Designing a nanobody against DNA protection during starvation protein

An aspartate, charged among methionines and other oily side chains, marks the site this nanobody faces on its target, DNA protection during starvation protein.

Target sequence: MVRKSREIVDLDVDELIDDLNKALADEWLAFYQYWVGAKVIEGPMRVIVEPELKEHAEEELEHAEKLADRISQLGGDPLLEPSKWFEETNCGYSAPEDSHVRPILEQNIEGERCAIDTYKELIDKVKGKDEVTRALLLDILKDELEHEEELADFKDDMNMMGYTHGNK

Starting nanobody: QVQLQESGGGLVQPGGSLRLSCAASGSILIFDLMGWYRQAPGKQRELVAAITFTGRTAYADSVKGRFTISRDNAKNTVYLQMNSLKPEDTAVYYCTAYTELIDEEYWGQGTQVTVSS

Co-folded model of the target and the binder:
Amino acid sequence: MVRKSREIVDLDVDELIDDLNKALADEWLAFYQYWVGAKVIEGPMRVIVEPELKEHAEEELEHAEKLADRISQLGGDPLLEPSKWFEETNCGYSAPEDSHVRPILEQNIEGERCAIDTYKELIDKVKGKDEVTRALLLDILKDELEHEEELADFKDDMNMMGYTHGNK
Amino acid sequence: QVQLQESGGGLVQPGGSLRLSCAASGSILIFDLMGWYRQAPGKQRELVAAITFTGRTAYADSVKGRFTISRDNAKNTVYLQMNSLKPEDTAVYYCTAYTELIDEEYWGQGTQVTVSS
């Protein structure tokens, strides 16, 4: 049965579902990367950084839920097998092999920057053609921009001692 | 050698307040993180609160809303204002300071806080 949600979308809906599933894969891998990073993070600065990694993980799970709900609404299936996450991801996955705060911050910053680029491209693709999806993607992009800024601020704060103390 | 000297501990009744101070001496180092840990008899040492040079804070869930950490960067001193104290807060409180510049963490000798009628 053709659903009305598909009929009002002015682009190839099956292609859109594929794009949303790639974003879904990105979100699940980002969730796990944040979650496991919080579990393994080491060093004195972890008392400040670990809670933020956990919060980011929770938000990535919320993004995955929103994307899956939209995919279903459009008559598609969210990716059914976790192995497909690695095949479909735009941004990949970086294991926290080095558990120090800096490497963990850096790999998650890289992930956020990729996510930002990915959502920006998809938002542009759906603009004027599926405003319901565009609104959803804009909400997610706002979160990803905040994530990247927060991680970058932690990294900048850790570097500040030599530059700010001596040059302010 | 860097030394951390805690002060302000003591005996207080439940519901009372104490203010802990910890000054770092013996170095001109500026610390990225300063904080407080506590250890009750028979228990493991646990974080109470921490504060970065730029003012970001973390608190243990058990002290949120009752304790406030602050620091004076010019004096290399960290403070812990402890309000609405409970018998469960009884412990030795240790000051800590960490600098990423040389990746060194320092600990004070500890100050006893006892909450009892």

Every structure and binding effect here is predicted by computer, not measured. Numbering runs sequentially along each chain, without an antibody scheme. Each mutant is made from the best design so far, the parent sequence, and compared with it.

At first, binder Asp32 touches target Met161, binder Glu100 touches target Met158, and binder Arg56 lies against target Ile48 and Phe154 while forming a salt bridge to that aspartate, Asp157. Do D32N, R56I and E100Y make a better or a worse binder?

A better one, by prediction, and this mutant becomes the parent sequence. Asn32 hydrogen-bonds to the target backbone at Asp157 and Met160, Ile56 rests on target Asp153 and Phe154, and Tyr100 covers target His100, Met158 and Met161. Binder Ile28 also gains backbone bonds to target Thr164. Together these probably outweigh the lost salt bridge.

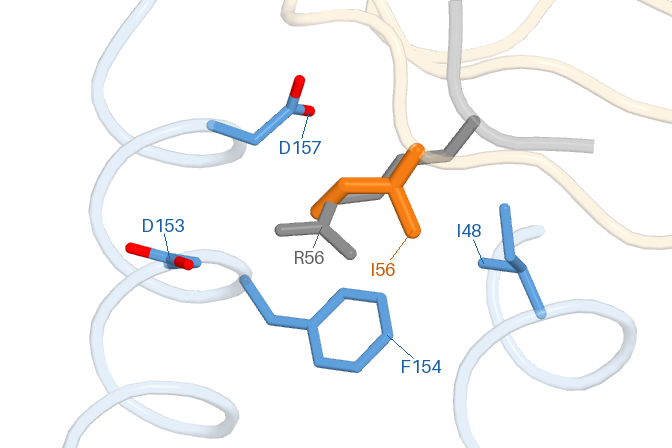
R56I beside target Ile48, Asp153, Phe154 and Asp157, with the old side chain gray, the new one orange and target residues blue. Only one of the repeated predictions is pictured each time, with dashes for its possible hydrogen bonds; the text goes by what most predictions agree on, which may be fewer bonds.

In the binder's first loop, CDR1, Leu29 touches target Tyr163, and Leu33 meets target Met45 and Ile48. Do L29I and L33S tend to improve or spoil binding?

They are predicted to spoil it badly. No reliable bound arrangement emerges, so contacts cannot explain why, though a small, polar serine plausibly makes poor cover for two oily residues.

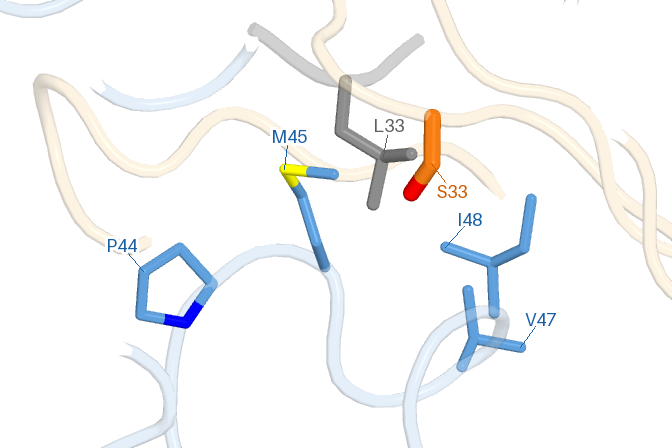
L33S beside target Pro44, Met45, Val47 and Ile48.

Binder Ile28 and Leu29 both lean on target Tyr163. If your budget covers only mutants that improve binding, does I28L with L29H qualify?

It doesn't; predicted binding is about flat, and the parent sequence stays. Neither new residue holds a steady contact, and binder Ile30 loses its backbone bond to target Gly162. The contacts do not explain why this costs so little.

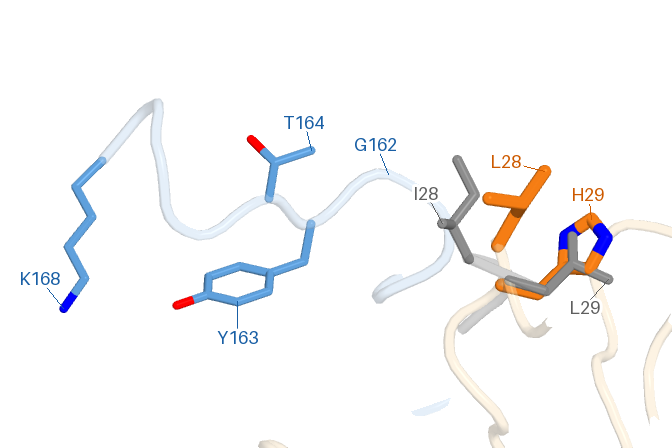
I28L and L29H with target Gly162, Tyr163 and Thr164.

Binder Asn32 bonds to the target backbone, while Leu101 in the binder's CDR3 touches target Gly162 and Tyr163. Do N32R and L101M make a better binder?

No, a worse one in the model. The nanobody docks differently, with Met101 against another target patch around Cys91 and Glu110, which Arg32 only grazes. Perhaps the long arginine cannot fit where asparagine does, but either swap could be responsible.

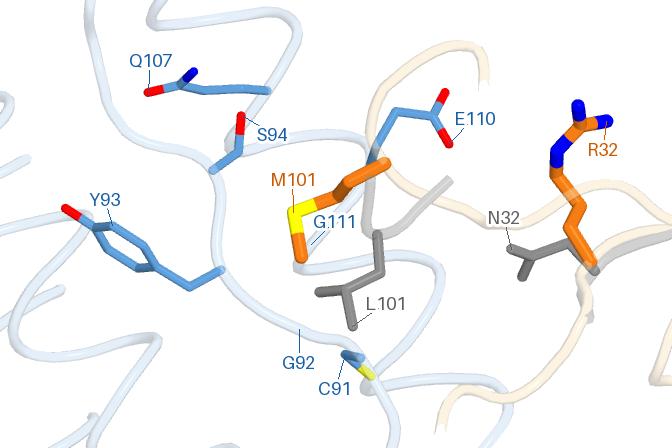
L101M and N32R near target Cys91, Ser94 and Glu110, with the old binder laid onto the new pose.

Binder Ile28 lies along target Tyr163 and Thr164, and Phe53 in the binder's CDR2 touches target Met160. What do you predict I28D and F53Y do to target engagement?

Probably stronger engagement, says the computation, and both swaps carry forward. Asp28 keeps the backbone bonds and adds target His165, Tyr53 repeats phenylalanine's contacts, and binder Ile30 now reaches target Thr164. A closer fit along this target loop may be the reason.

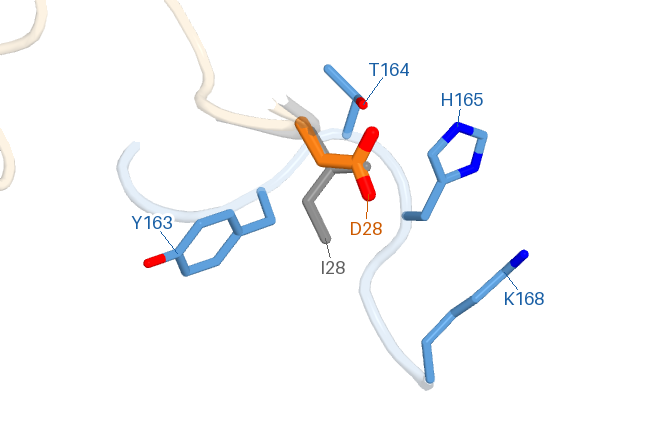
I28D beside target Tyr163, Thr164, His165 and Lys168.

Binder Thr54 hydrogen-bonds to target Asp157 through both backbone and side chain. Binder Ile56 touches target Ile48, Asp153 and Phe154, and binder Leu29 touches target Tyr163. Is the binder better or worse with L29M, T54N and I56N?

Worse, as modelled. Met29 keeps its partner, but Asn54 loses the side-chain bond and Asn56 retains only target Phe154. The hold on this target helix probably loosens.

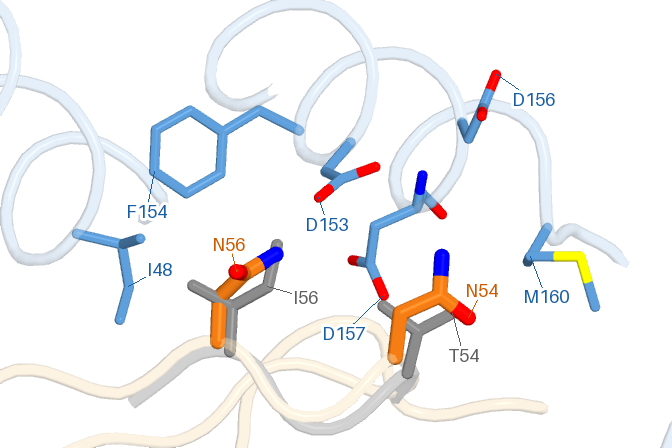
T54N and I56N with target Ile48, Asp153, Phe154 and Asp157.

Binder Tyr98 covers target Pro44 and Met45, and binder Leu101 sits against target Met161 and Gly162. Would Y98N and L101F improve binding or spoil it?

They spoil predicted binding severely. Asn98 keeps only target Pro44, Phe101 keeps only target Met161, and binder Glu105 leaves target Pro44. Thinner packing across CDR3 is the likely cost.

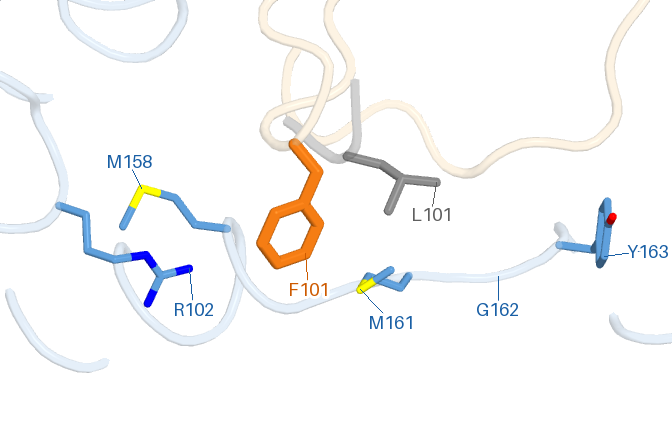
L101F near target Met161, Gly162 and Tyr163.

Binder Ala50 grazes target Val47 and Ile48, binder Tyr53 touches target Met160, and binder Tyr100 spans target His100, Arg102, Met158 and Met161. Does a mutant with A50N, Y53W and Y100A earn a place in your budget?

It doesn't; computed binding goes down. Asn50 still hardly reaches the target, and Trp53 adds target Thr164, but Ala100 keeps only target Met161. Shrinking that side chain may cost more than the tryptophan gains.

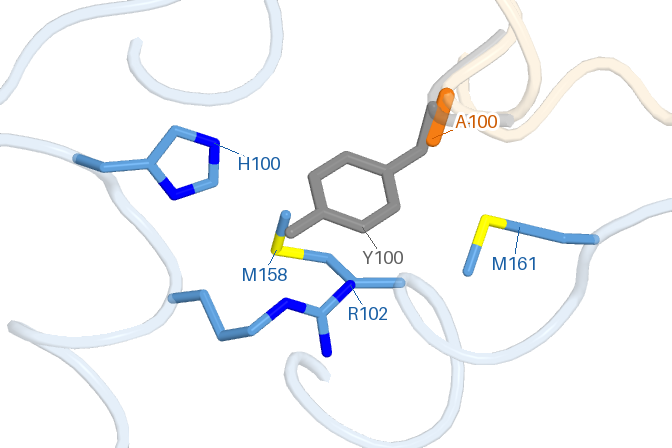
Y100A with target His100, Arg102, Met158 and Met161.

Binder Ile30 runs along target Met160 through Thr164, pairing backbones with Gly162. Binder Leu29 and Glu105 touch target Tyr163 and Pro44, respectively. Do L29P, I30L and E105I improve the binder?

No, it is predicted to be far worse. Pro29 has no lasting contact, Leu30 loses the backbone pairing, Ile105 only brushes its partner, and binder Asp28 lets go of target Thr164. Proline's rigid backbone may distort CDR1, although its effect is not isolated.

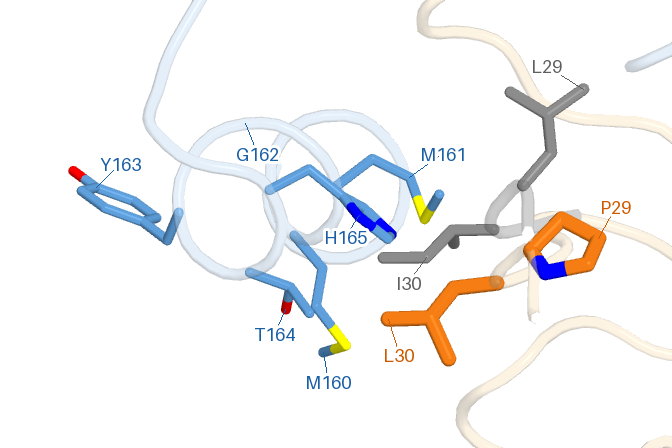
I30L and L29P along target Met160 through His165.

Binder Leu33 and Tyr98 share the target patch of Pro44, Met45 and Ile48, which binder Ile56 also reaches. What follows for engagement from L33I, I56L and Y98F?

Weaker engagement is expected. Ile33 keeps its partners, but Leu56 touches only target Phe154, Phe98 loses target Met45, and binder Tyr100 loses its hydrogen bond to target Arg102. Even conservative swaps seem able to disturb this fit.

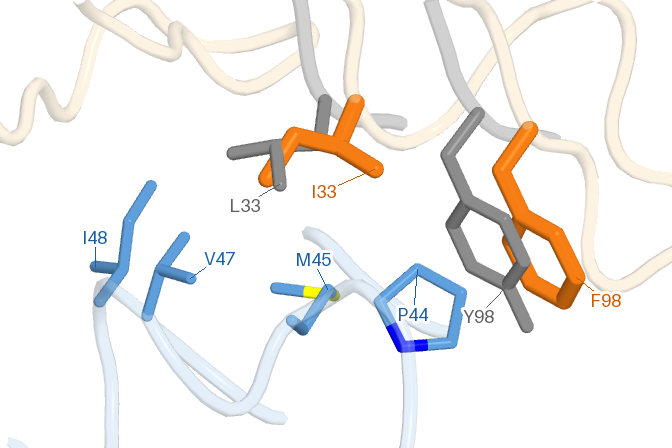
L33I and Y98F beside target Pro44, Met45 and Ile48.

Binder Asp28 and Leu29 touch target Tyr163, while binder Thr54 holds target Asp157. Do D28Y, L29F and T54G leave a better or a worse binder?

A much worse one, by prediction. The nanobody shifts, Tyr28 loses target His165, Phe29 merely skims the target loop, and Gly54 keeps only its backbone bond. Bulky rings in CDR1 and the missing threonine side chain could both contribute.

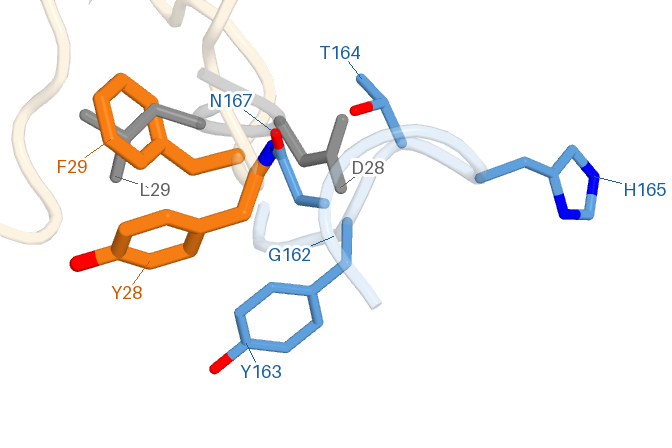
D28Y and L29F with target Gly162, Tyr163, Thr164 and His165.

Binder Thr57 grazes target Ile48, binder Ala58 rests on it, and binder Tyr100 bonds to target Arg102 while covering nearby methionines. Do T57L, A58N and Y100L tend to help or harm binding?

They help predicted binding, and this mutant becomes the parent sequence. Leu57 still makes little contact, but Asn58 bonds to the backbone of target Val47, and binder Ala50 settles onto target Ile48. Leu100 sits against target Met45 and Met158, suggesting that oily packing can serve here without the arginine bond.

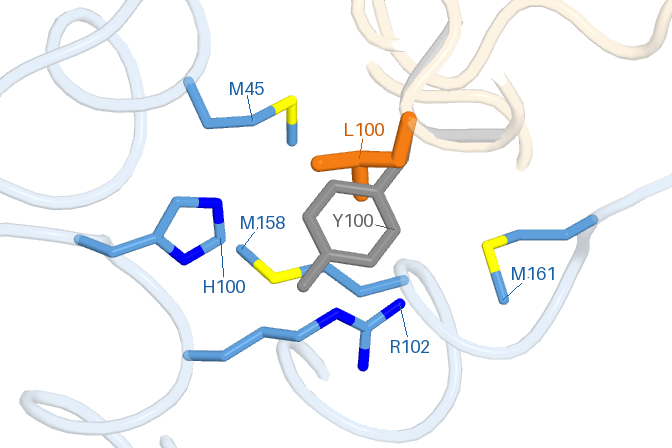
Y100L among target Met45, His100, Arg102, Met158 and Met161.

Binder Leu33 touches target Met45 and Ile48, binder Gly55 brushes target Asp157, and binder Asn58 has its new hydrogen bond. Are L33I, G55R and N58L worth paying for?

They aren't; modelled binding falls. Ile33 keeps its contacts and Arg55 finds no stable partner. Leu58 trades the hydrogen bond for packing against target Ile48 and Pro51, possibly a poor exchange, though L33I has now appeared in two losing mutants.

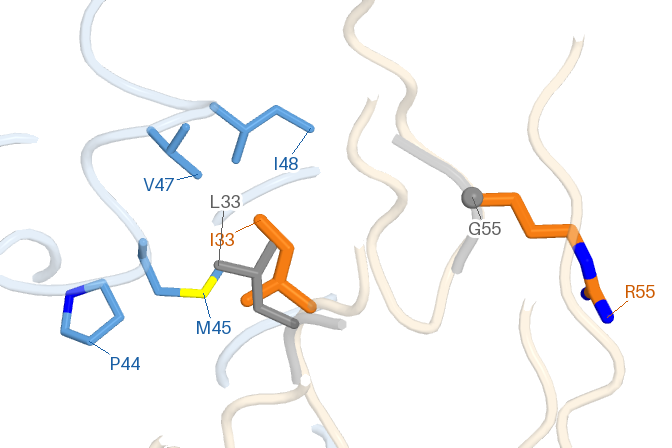
L33I and G55R, shown with target Pro44, Met45, Val47 and Ile48.

Binder Leu29, Leu33 and Thr54 still meet the target at Tyr163, the Met45 patch and Asp157, respectively. Do L29I, L33Y and T54Q make a better binder?

No, a far worse one in the prediction, with no trustworthy docking to inspect. Larger side chains at binder positions 33 and 54 might crowd the interface, but that is a guess.

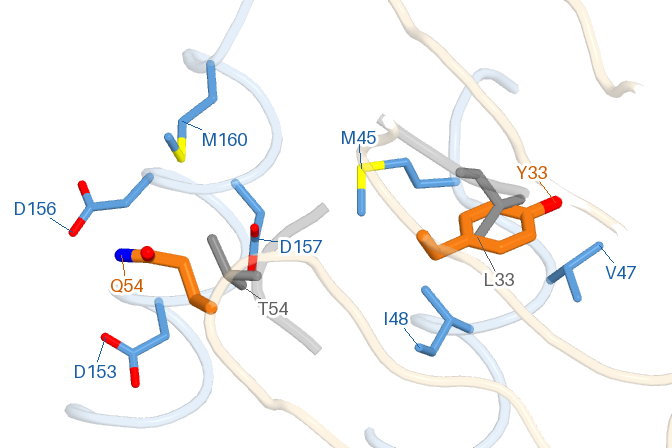
T54Q and L33Y with target Met45, Ile48 and Asp157.

Binder Leu100 touches target Met45 and Met158, and binder Leu101 touches target Gly162 and Tyr163. How should engagement respond to L100E and L101P?

It is predicted to weaken. Glu100 forms a salt bridge with target Arg102 but loses target Met45, and Pro101 touches only target Met161. The charge pair apparently fails to repay the lost packing.

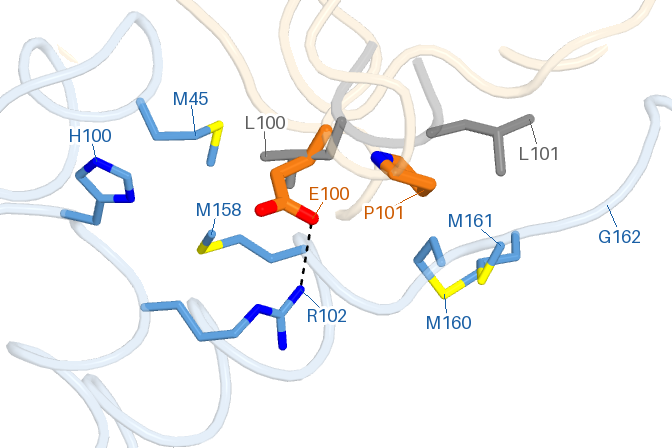
L100E and L101P near target Met45, Arg102, Met158 and Met161.

The best design overall carries I28D, D32N, F53Y, R56I, T57L, A58N and E100L. It is predicted to bind far better than the start, with a confidently modelled interface.

Final nanobody: QVQLQESGGGLVQPGGSLRLSCAASGSDLIFNLMGWYRQAPGKQRELVAAITYTGILNYADSVKGRFTISRDNAKNTVYLQMNSLKPEDTAVYYCTAYTLLIDEEYWGQGTQVTVSS

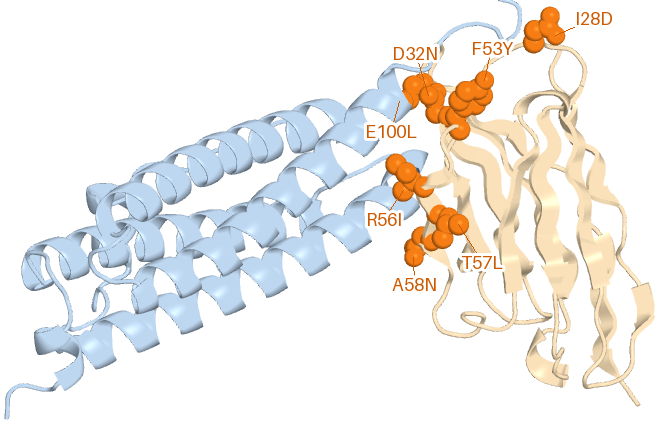
The whole final complex, with the target pale blue, the binder pale orange and side chains that differ from the start as orange spheres.

Because the swaps come in groups, each position's preference is an inference. Around target Asp157, the predictions favor small, neutral hydrogen-bonding residues, the binder's Asn32, Thr52 and Thr54, with binder Ile56 against target Phe154. Over target Pro44, Met45, Ile48 and Met158, they favor hydrophobic cover from binder Leu33, Tyr98 and Leu100, edged by Asn58 bonding to the target backbone. Along the target loop from Met160 to Thr164, they favor backbone pairing by binder Asp28 and Ile30, supported by packing from binder Leu29, Tyr53 and Leu101.

The predictions disfavor mutants that replace binder Leu33, Thr54 or Tyr98, put proline or bulky rings into CDR1, or leave binder position 100 tiny or charged. At this site, close packing and well-placed hydrogen bonds appear to be worth more than salt bridges.